# Redesigning a nanobody against UPF0102 protein GX096_11730

The target, UPF0102 protein GX096_11730 from a Clostridiales bacterium: MNNERITPYAKGILGESRACEYLCQRGMTPLFQRVHSPFGEIDLVMMDQDILVMAEVKTREKATLESAMLSITPAKQKRLVLTARHFLGEHAEYAEHMVRFDIVLITKEGIYHLPNAFEA

The starting nanobody: QVQLVESGGGLVQPGGSLRLSCVDSRSISNAIIMNWYRQAPGKERELVAALIRSGEAGYADSVKGRFTISRDNAKNTVYLQMRDLKPEDTAVYYCNLPPAGSRGPAPWGQGTQVTVSS

In silico complex, binder last:
């Protein structure tokens, strides 16, 4: 039994759990969920080989990756970057890793992953 | 080797209750998310409950208010308390506990059968 036989759509914590499992099936390592800072929150922190991945999970009944990318405004991007820097200040063990920001889009039709959705 | 063991399933009448257990030989304390899934014959596996390390839980709309996920770290066990069971809850129930820092997908156990019929 694998992730392709699991219903994709889920919201809130269930959506984050589905996204985590989806990324794990693609070889990523889960590290943290719902990382908070004074600036915002990161839904999932994962490791992809030697890259520290900050993943934003979007749940929409219908959407495209393009529309999900557009919903992450420059202001939201800034808050995500500030939260990632705050996280790195608290976790020196990850200070030497490159950081990447990804989107995981959950729809009723499937789960879609956009690596490197924006540059910091 | 390392196995997840689900238990507590059975045959129950509509409106009944069951408490499922999930024991992982490795440790539940390292899981970032503790999940219960179910799969009815001929259907896709469905995530029905999740509990994150902070203690916050989420539920599928179909079970919200009837199912409660919980854990007992001392017993290395995750629970799914199911109340007001309905025929549509009939399925094999699986737990899945992705450990922090471990690469790749968390393994699946054998599951435990829940059958709700009069």
């Amino acid at each position: 039994m694998n992730n392709e036989r699991i219903t994709p759509y889920a919201k809130g914590i269930l959506g984050e759990s589905r996204a985590c499992e989806y990324l794990c099936q693609r070889g990523m390592t889960p590290l943290f969920q719902r990382v908070h800072s004074p600036f915002g929150e990161i839904d999932l922190v994962m490791m992809d080989q030697d890259i520290l991945v900050m993943a934003e999970v979007k749940t929409r009944e219908k959407a495209t990756l393009e529309s999900a990318m557009l919903s992450i405004t420059p202001a939201k991007q800034k808050r995500l970057v500030l939260t990632a820097r705050h996280f790195l200040g608290e976790h020196a063990e990850y200070a030497e890793h490159m950081v990447r920001f990804d989107i995981v889009l959950i729809t009723k039709e499937g789960i879609y992953h956009l690596p490197n959705a924006f540059e910091a | 080797q390392v196995q997840l063991v689900e238990s507590g399933g059975g045959l129950v009448q509509p409106g009944g209750s069951l408490r499922l257990s999930c024991v992982d030989s490795r440790s539940i304390s390292n899981a970032i998310i503790m999940n219960w899934y179910r799969q009815a014959p001929g259907k896709e596996r469905e995530l029905v409950a999740a509990l994150i390390r902070s203690g916050e839980a989420g539920y599928a709309d179909s079970v919200k208010g009837r199912f409660t996920i919980s854990r007992d770290n001392a017993k290395n066990t995750v629970y799914l308390q199911m109340r007001d069971l309905k025929p549509e809850d009939t399925a094999v129930y699986y737990c899945n506990l992705p450990p922090a820092g471990s690469r790749g997908p968390a393994p699946w156990g054998q599951g435990t059968q829940v059958t709700v019929s009069s």

Residues are numbered sequentially along each chain, not by an antibody scheme. All structures and binding outcomes here are computed predictions, not measurements.

The site centers on a target helix bearing nonpolar Ile13, Leu14 and Cys20 beside polar Ser17 and Glu21. A loop then leads into a strand running from Thr29 to Gln33. The nanobody meets this surface with its framework and its three binding loops, CDR1 to CDR3. Each variant is built on the running best, initially the starting design.

## A50I and G58L

In CDR2, Ala50 and Gly58 only graze target Ile13 and Leu14. The A50I/G58L variant looks like a far worse binder than the running best. No reliable complex emerges; the two larger side chains may lack room against the helix.

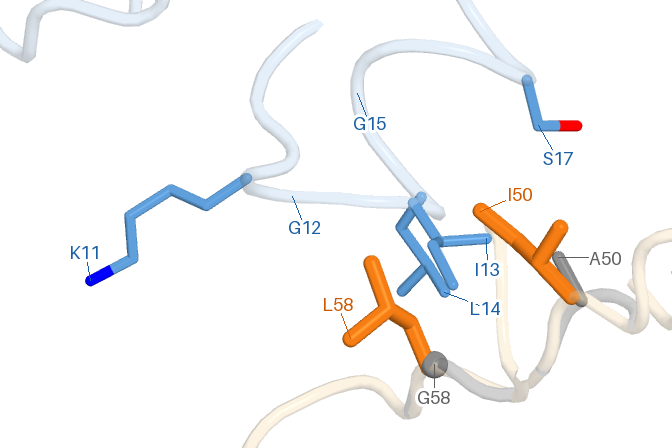
A50I and G58L overlaid on the earlier pose near target Ile13 and Leu14, with old side chains gray, new ones orange and target residues blue. Here and below, any dashes link polar atoms that lie close in one sampled model; some don't hold up in repeat predictions, and the text doesn't count them.

## I32G, I52T, G104A and P105Q

Binder Ile32 rests on target Cys20 and Pro30, and binder Ile52 on Ile13, Gln33 and Arg34. In CDR3, Gly104 skims the target loop and Pro105 meets target Gln25. Together, the changes sharply decrease predicted affinity. The binder cannot be placed with confidence, perhaps because trimming both isoleucines removes nonpolar packing.

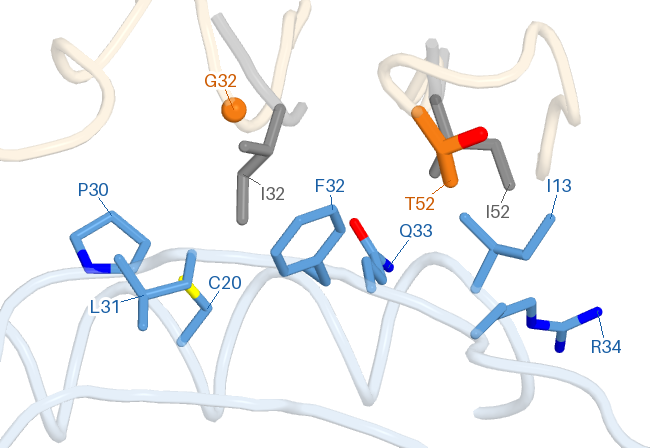
I32G and I52T near target Ile13, Cys20 and Pro30.

## I32F and G58L

These changes enlarge binder Ile32, against target Cys20 and Pro30, and binder Gly58, beside the helix. The likely effect is that binding gets much weaker. Crowding is plausible, but there is no dependable pose to show it.

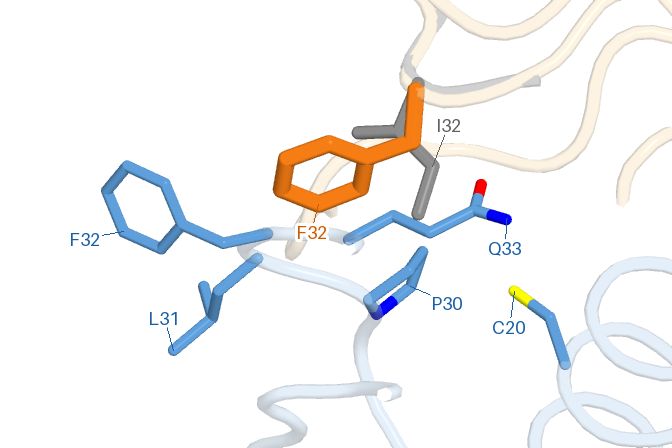
I32F overlaid on the earlier pose near target Cys20 and Pro30.

## I52Y, E56V, G101T and R103Y

Binder Ile52 touches target Arg34, with which binder Glu56 forms a salt bridge. In CDR3, Gly101 makes a backbone hydrogen bond with target Pro30, and Arg103 brushes the loop. The predicted effect on binding is strongly unfavorable. No clear pose results, though valine's inability to form a salt bridge may contribute.

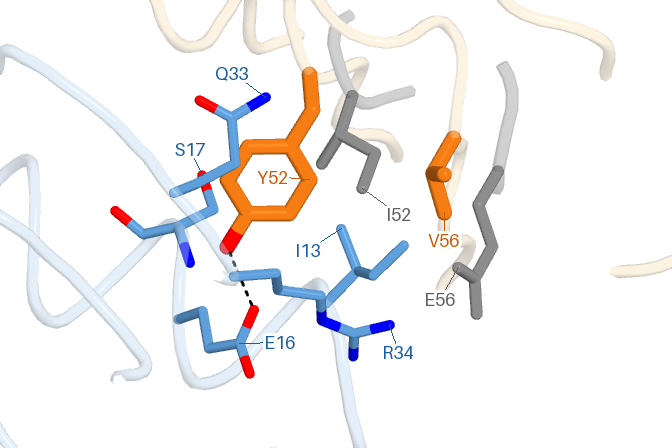
I52Y and E56V near target Ile13, Gln33 and Arg34.

## A50V and R103K

Binder Ala50 lightly touches the target helix, and Arg103 the target loop. The A50V/R103K variant looks like a much poorer binder than the running best. Its placement is uncertain. Since lysine preserves the charge, branching at position 50 is the likelier problem.

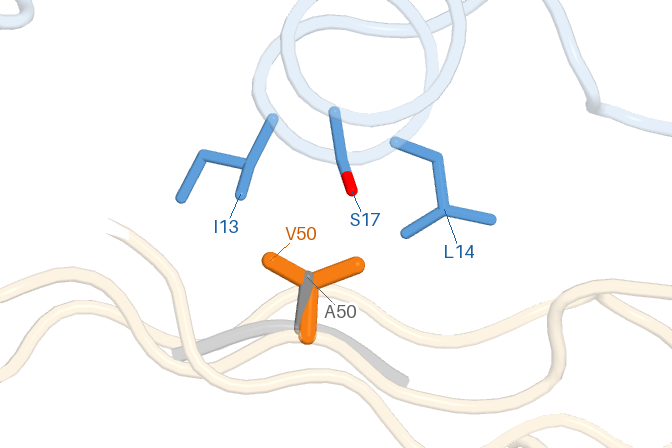
A50V near target Ile13, Leu14 and Ser17.

## I33M and G101Y

Binder Ile33 lies against target Ser17 and Cys20, while binder Gly101 bonds to the Pro30 backbone. The changes leave predicted affinity essentially unaltered and are not kept. Methionine reaches target Gln33 and tyrosine meets Leu31, possibly offsetting the loss of the backbone bond and some neighboring packing.

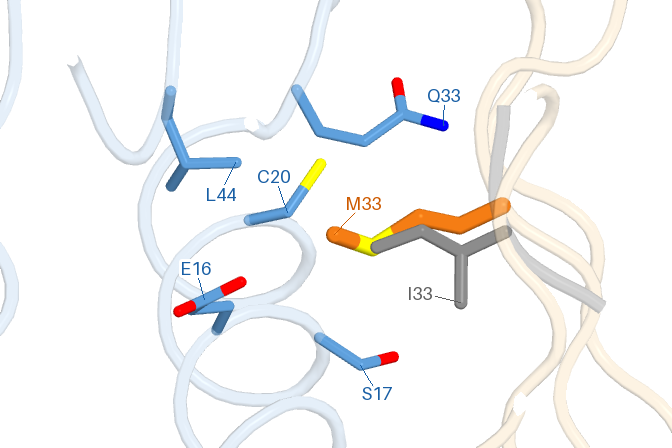
I33M near target Ser17, Cys20 and Gln33.

## N35D, N96T, A100D and S102P

Binder Asn35 hydrogen-bonds to target Ser17. In CDR3, Asn96 has no stable contact, while Ala100 and Ser102 graze the strand. The likely effect is that binding gets weaker. Asp35 keeps its bond, but despite new contacts elsewhere, binder Gly101 loses its bond to target Pro30. The adjacent proline may distort CDR3.

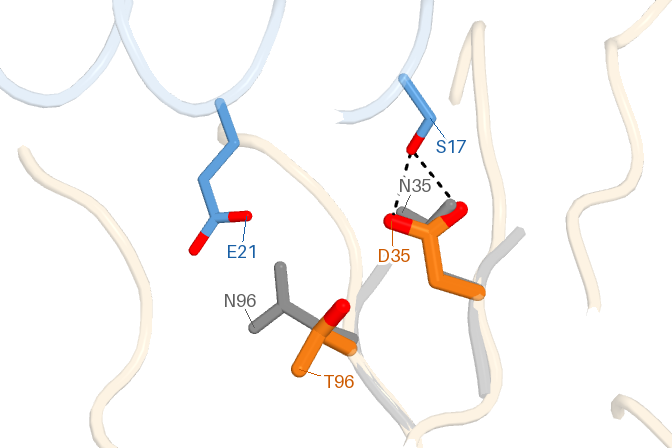
N35D and N96T near target Ser17 and Glu21.

## E56D and A100V

Binder Glu56 pairs with target Arg34, and binder Ala100 brushes Pro30 and Leu31. The computed effect on binding is unfavorable. The salt bridge disappears, probably because aspartate is one carbon shorter, and some framework packing is lost too.

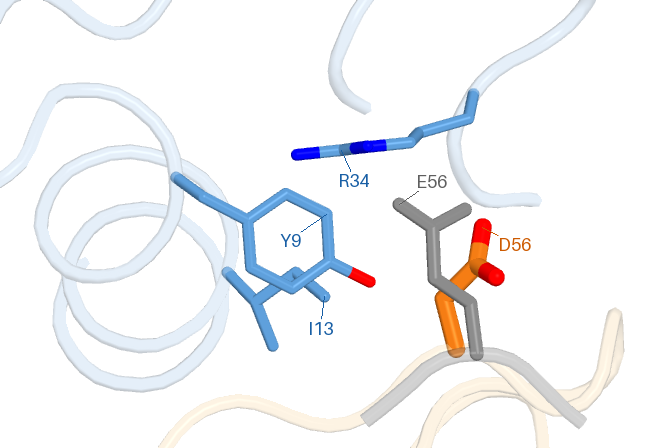
E56D near target Tyr9, Ile13 and Arg34.

## P98H and S102K

In CDR3, Pro98 has no lasting target contact, and Ser102 only skims target Met28 to Pro30. The P98H/S102K variant looks like a better binder than the running best, and replaces it. His98 fits against target Cys20, Glu21 and Cys24 and hydrogen-bonds to Glu21. Lys102 stays peripheral, so histidine is the likelier contributor, although neither change is tested alone.

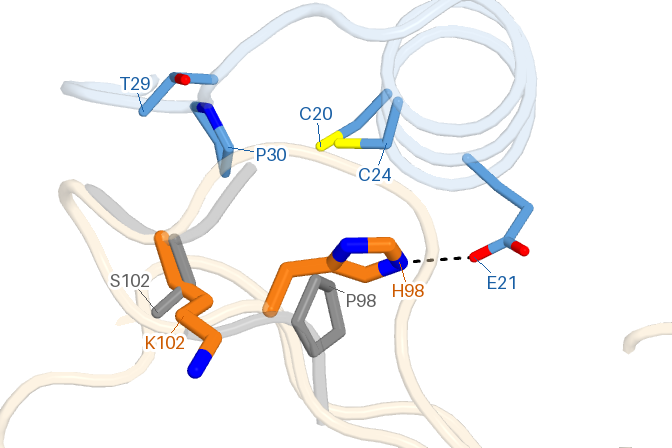
P98H and S102K near target Cys20, Glu21, Cys24 and Pro30.

## I32L, A57I, Y59N and P105D

Binder Ile32 now covers target Pro30 to Phe32, and binder Pro105 rests on Gln25. In CDR2, Ala57 and Tyr59 graze the helix. The changes greatly decrease expected affinity. Leu32 keeps the strand contacts, but Asp105 loses touch with the target, possibly repelled by its Glu21.

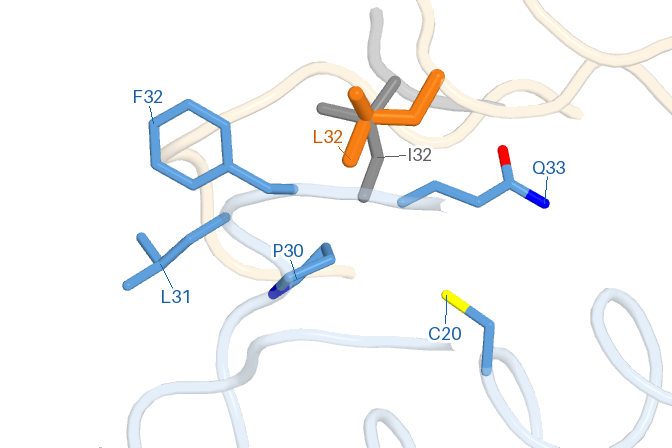
I32L near target Pro30, Leu31 and Phe32.

## A31V, N96K, P99R and P105S

Binder Asn96 now hydrogen-bonds to target Glu21, and binder Pro105 meets Gln25; Ala31 and Pro99 make little or no contact. The likely effect is that binding gets stronger, and all four changes carry forward.

Lys96 forms a salt bridge with target Glu21, and Ser105 hydrogen-bonds to the same carboxylate. Serine, which unlike proline has a backbone NH, also gains a backbone bond with target Cys24. These polar contacts plausibly explain the gain, as Val31 and Arg99 add no contacts.

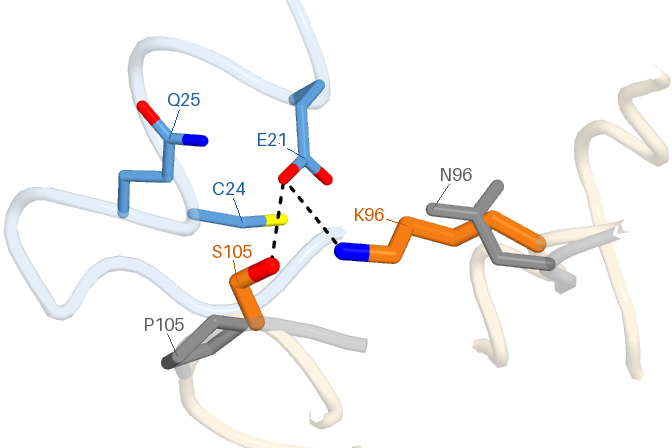
N96K and P105S near target Glu21, Cys24 and Gln25.

## K102R and G104L

Binder Lys102 brushes the strand, while Gly104 now makes a backbone bond with target Met28. The predicted effect on binding is highly unfavorable. Arg102 remains peripheral, but the Met28 bond vanishes, as does the one between binder Ser105 and target Cys24. The close approach of the backbones may require glycine.

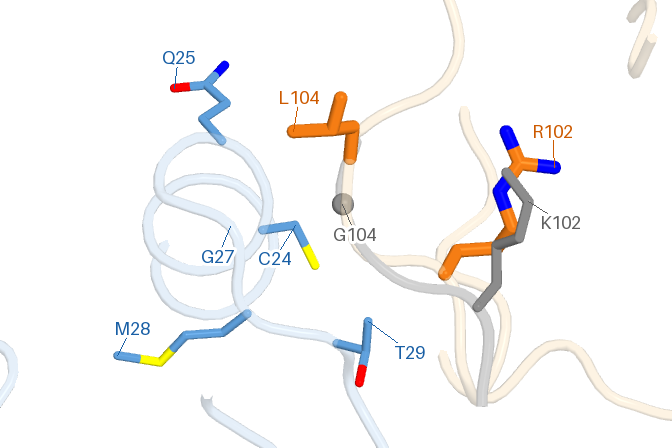
G104L and K102R near target Cys24, Met28 and Thr29.

## A50R, A100R, G101P and G104A

Binder Ala50 borders the helix, Ala100 sits on target Leu31, and the two glycines bond to the target backbone. This variant looks like a far weaker binder than the running best. It has no trustworthy pose. Proline lacks a backbone NH and may disrupt the pairing, while the arginines may crowd the interface.

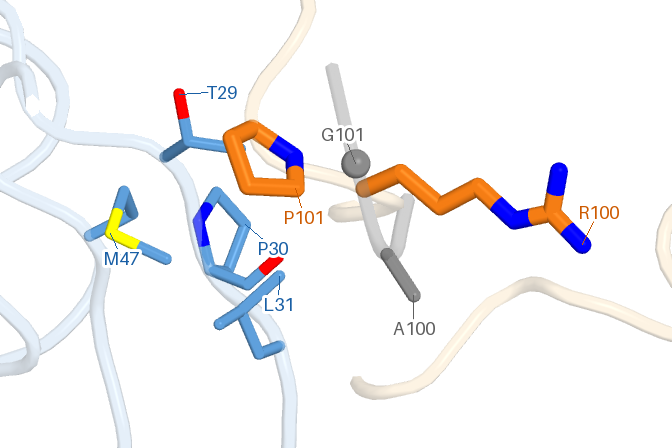
G101P and A100R overlaid on the earlier pose near target Pro30 and Leu31.

## I33N and G58A

Binder Ile33 contacts target Ser17 and Cys20, while binder Gly58 scarcely reaches Ile13 and Leu14. The changes increase predicted affinity, and both are kept.

Asn33 hydrogen-bonds to target Gln33, and the Ala58 methyl settles against target Ala10, Ile13 and Leu14, apparently filling a space too small for leucine. Binder Asp61 gains a salt bridge with target Lys11, while binder Glu56 loses its own with Arg34. Either change could account for the benefit.

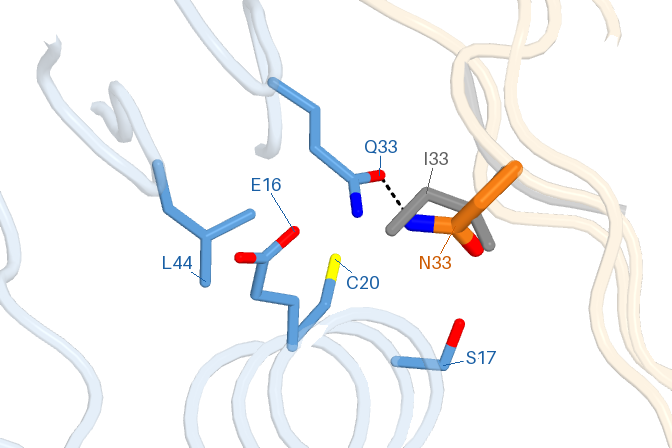
I33N near target Ser17, Cys20 and Gln33.

## A58F and G104I

Binder Ala58 nestles against the helix, and Gly104 bonds to target Met28. The likely effect is that binding gets far weaker. The nanobody adopts a different pose, with Phe58 reaching target Ile6 and Ile104 lying along the strand. This suggests that the earlier arrangement cannot hold the extra bulk.

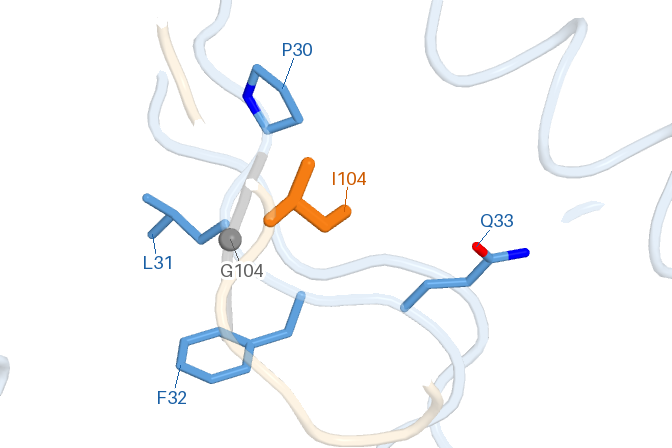
G104I near target Pro30, Leu31 and Phe32, with the old binder overlaid on the new pose.

## E56I and H98W

Binder Glu56 now hydrogen-bonds to target Tyr9, and binder His98 to Glu21. The modelled effect on binding is unfavorable. Both replacements lie against the helix, but neither keeps its hydrogen bond. Extra nonpolar surface seems a poor substitute here.

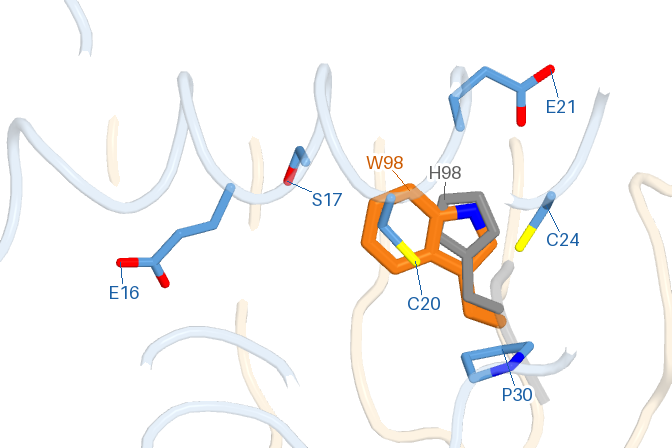
H98W near target Ser17, Cys20 and Glu21.

## I32D, I52P, Y59F and R103G

Binder Ile32 touches target Pro30 and Phe32, and binder Ile52 spans Ile13 and Gln33; Tyr59 and Arg103 make only glancing contact. The changes steeply decrease predicted affinity. Asp32 bonds to the target Gln33 backbone, the pose shifts, and the salt bridge to target Lys11 breaks. Losing nonpolar support on the strand may unseat the binder.

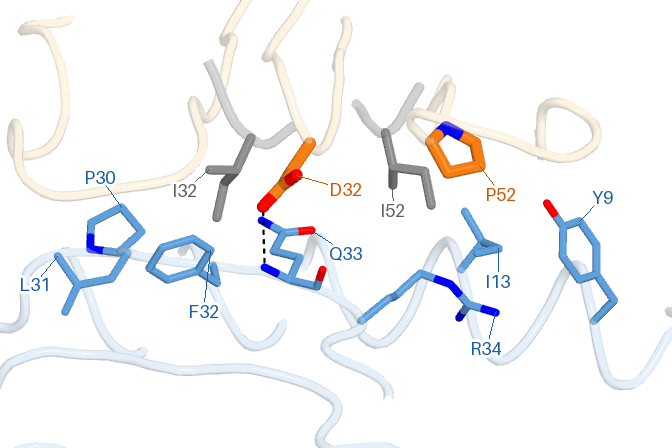
I32D and I52P near target Ile13, Pro30 and Gln33.

## The resulting design

The best design carries A31V, I33N, G58A, N96K, P98H, P99R, S102K and P105S. It is predicted to bind far better than the start, through a confidently modelled interface.

Its sequence: QVQLVESGGGLVQPGGSLRLSCVDSRSISNVINMNWYRQAPGKERELVAALIRSGEAAYADSVKGRFTISRDNAKNTVYLQMRDLKPEDTAVYYCKLHRAGKRGSAPWGQGTQVTVSS

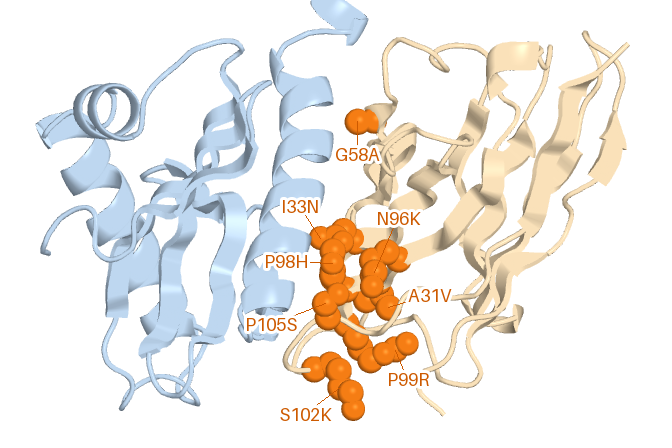
The final complex, with the target pale blue, the binder pale orange and changed side chains as orange spheres.

## What the target wants

The predictions favor surrounding target Glu21 with complementary binder groups: positive Lys96 and hydrogen-bonding His98 and Ser105. They also favor backbone pairing through binder Gly101, Gly104 and Ser105.

Elsewhere on the binder, the preferred pattern is nonpolar packing from Ile32, Leu47 and Ile52, with small alanines at 58 and 100. Polar Asn33, Asn35, Glu56 and Asp61 meet target Gln33, Ser17, Tyr9 and Lys11, respectively.

Because every variant combines changes, single-position lessons remain inferences. Within that limit, the predictions argue against enlarging binder Ala50, placing bulk at 58, putting an acid at 105, or replacing Ile32, Ile52 or Gly104.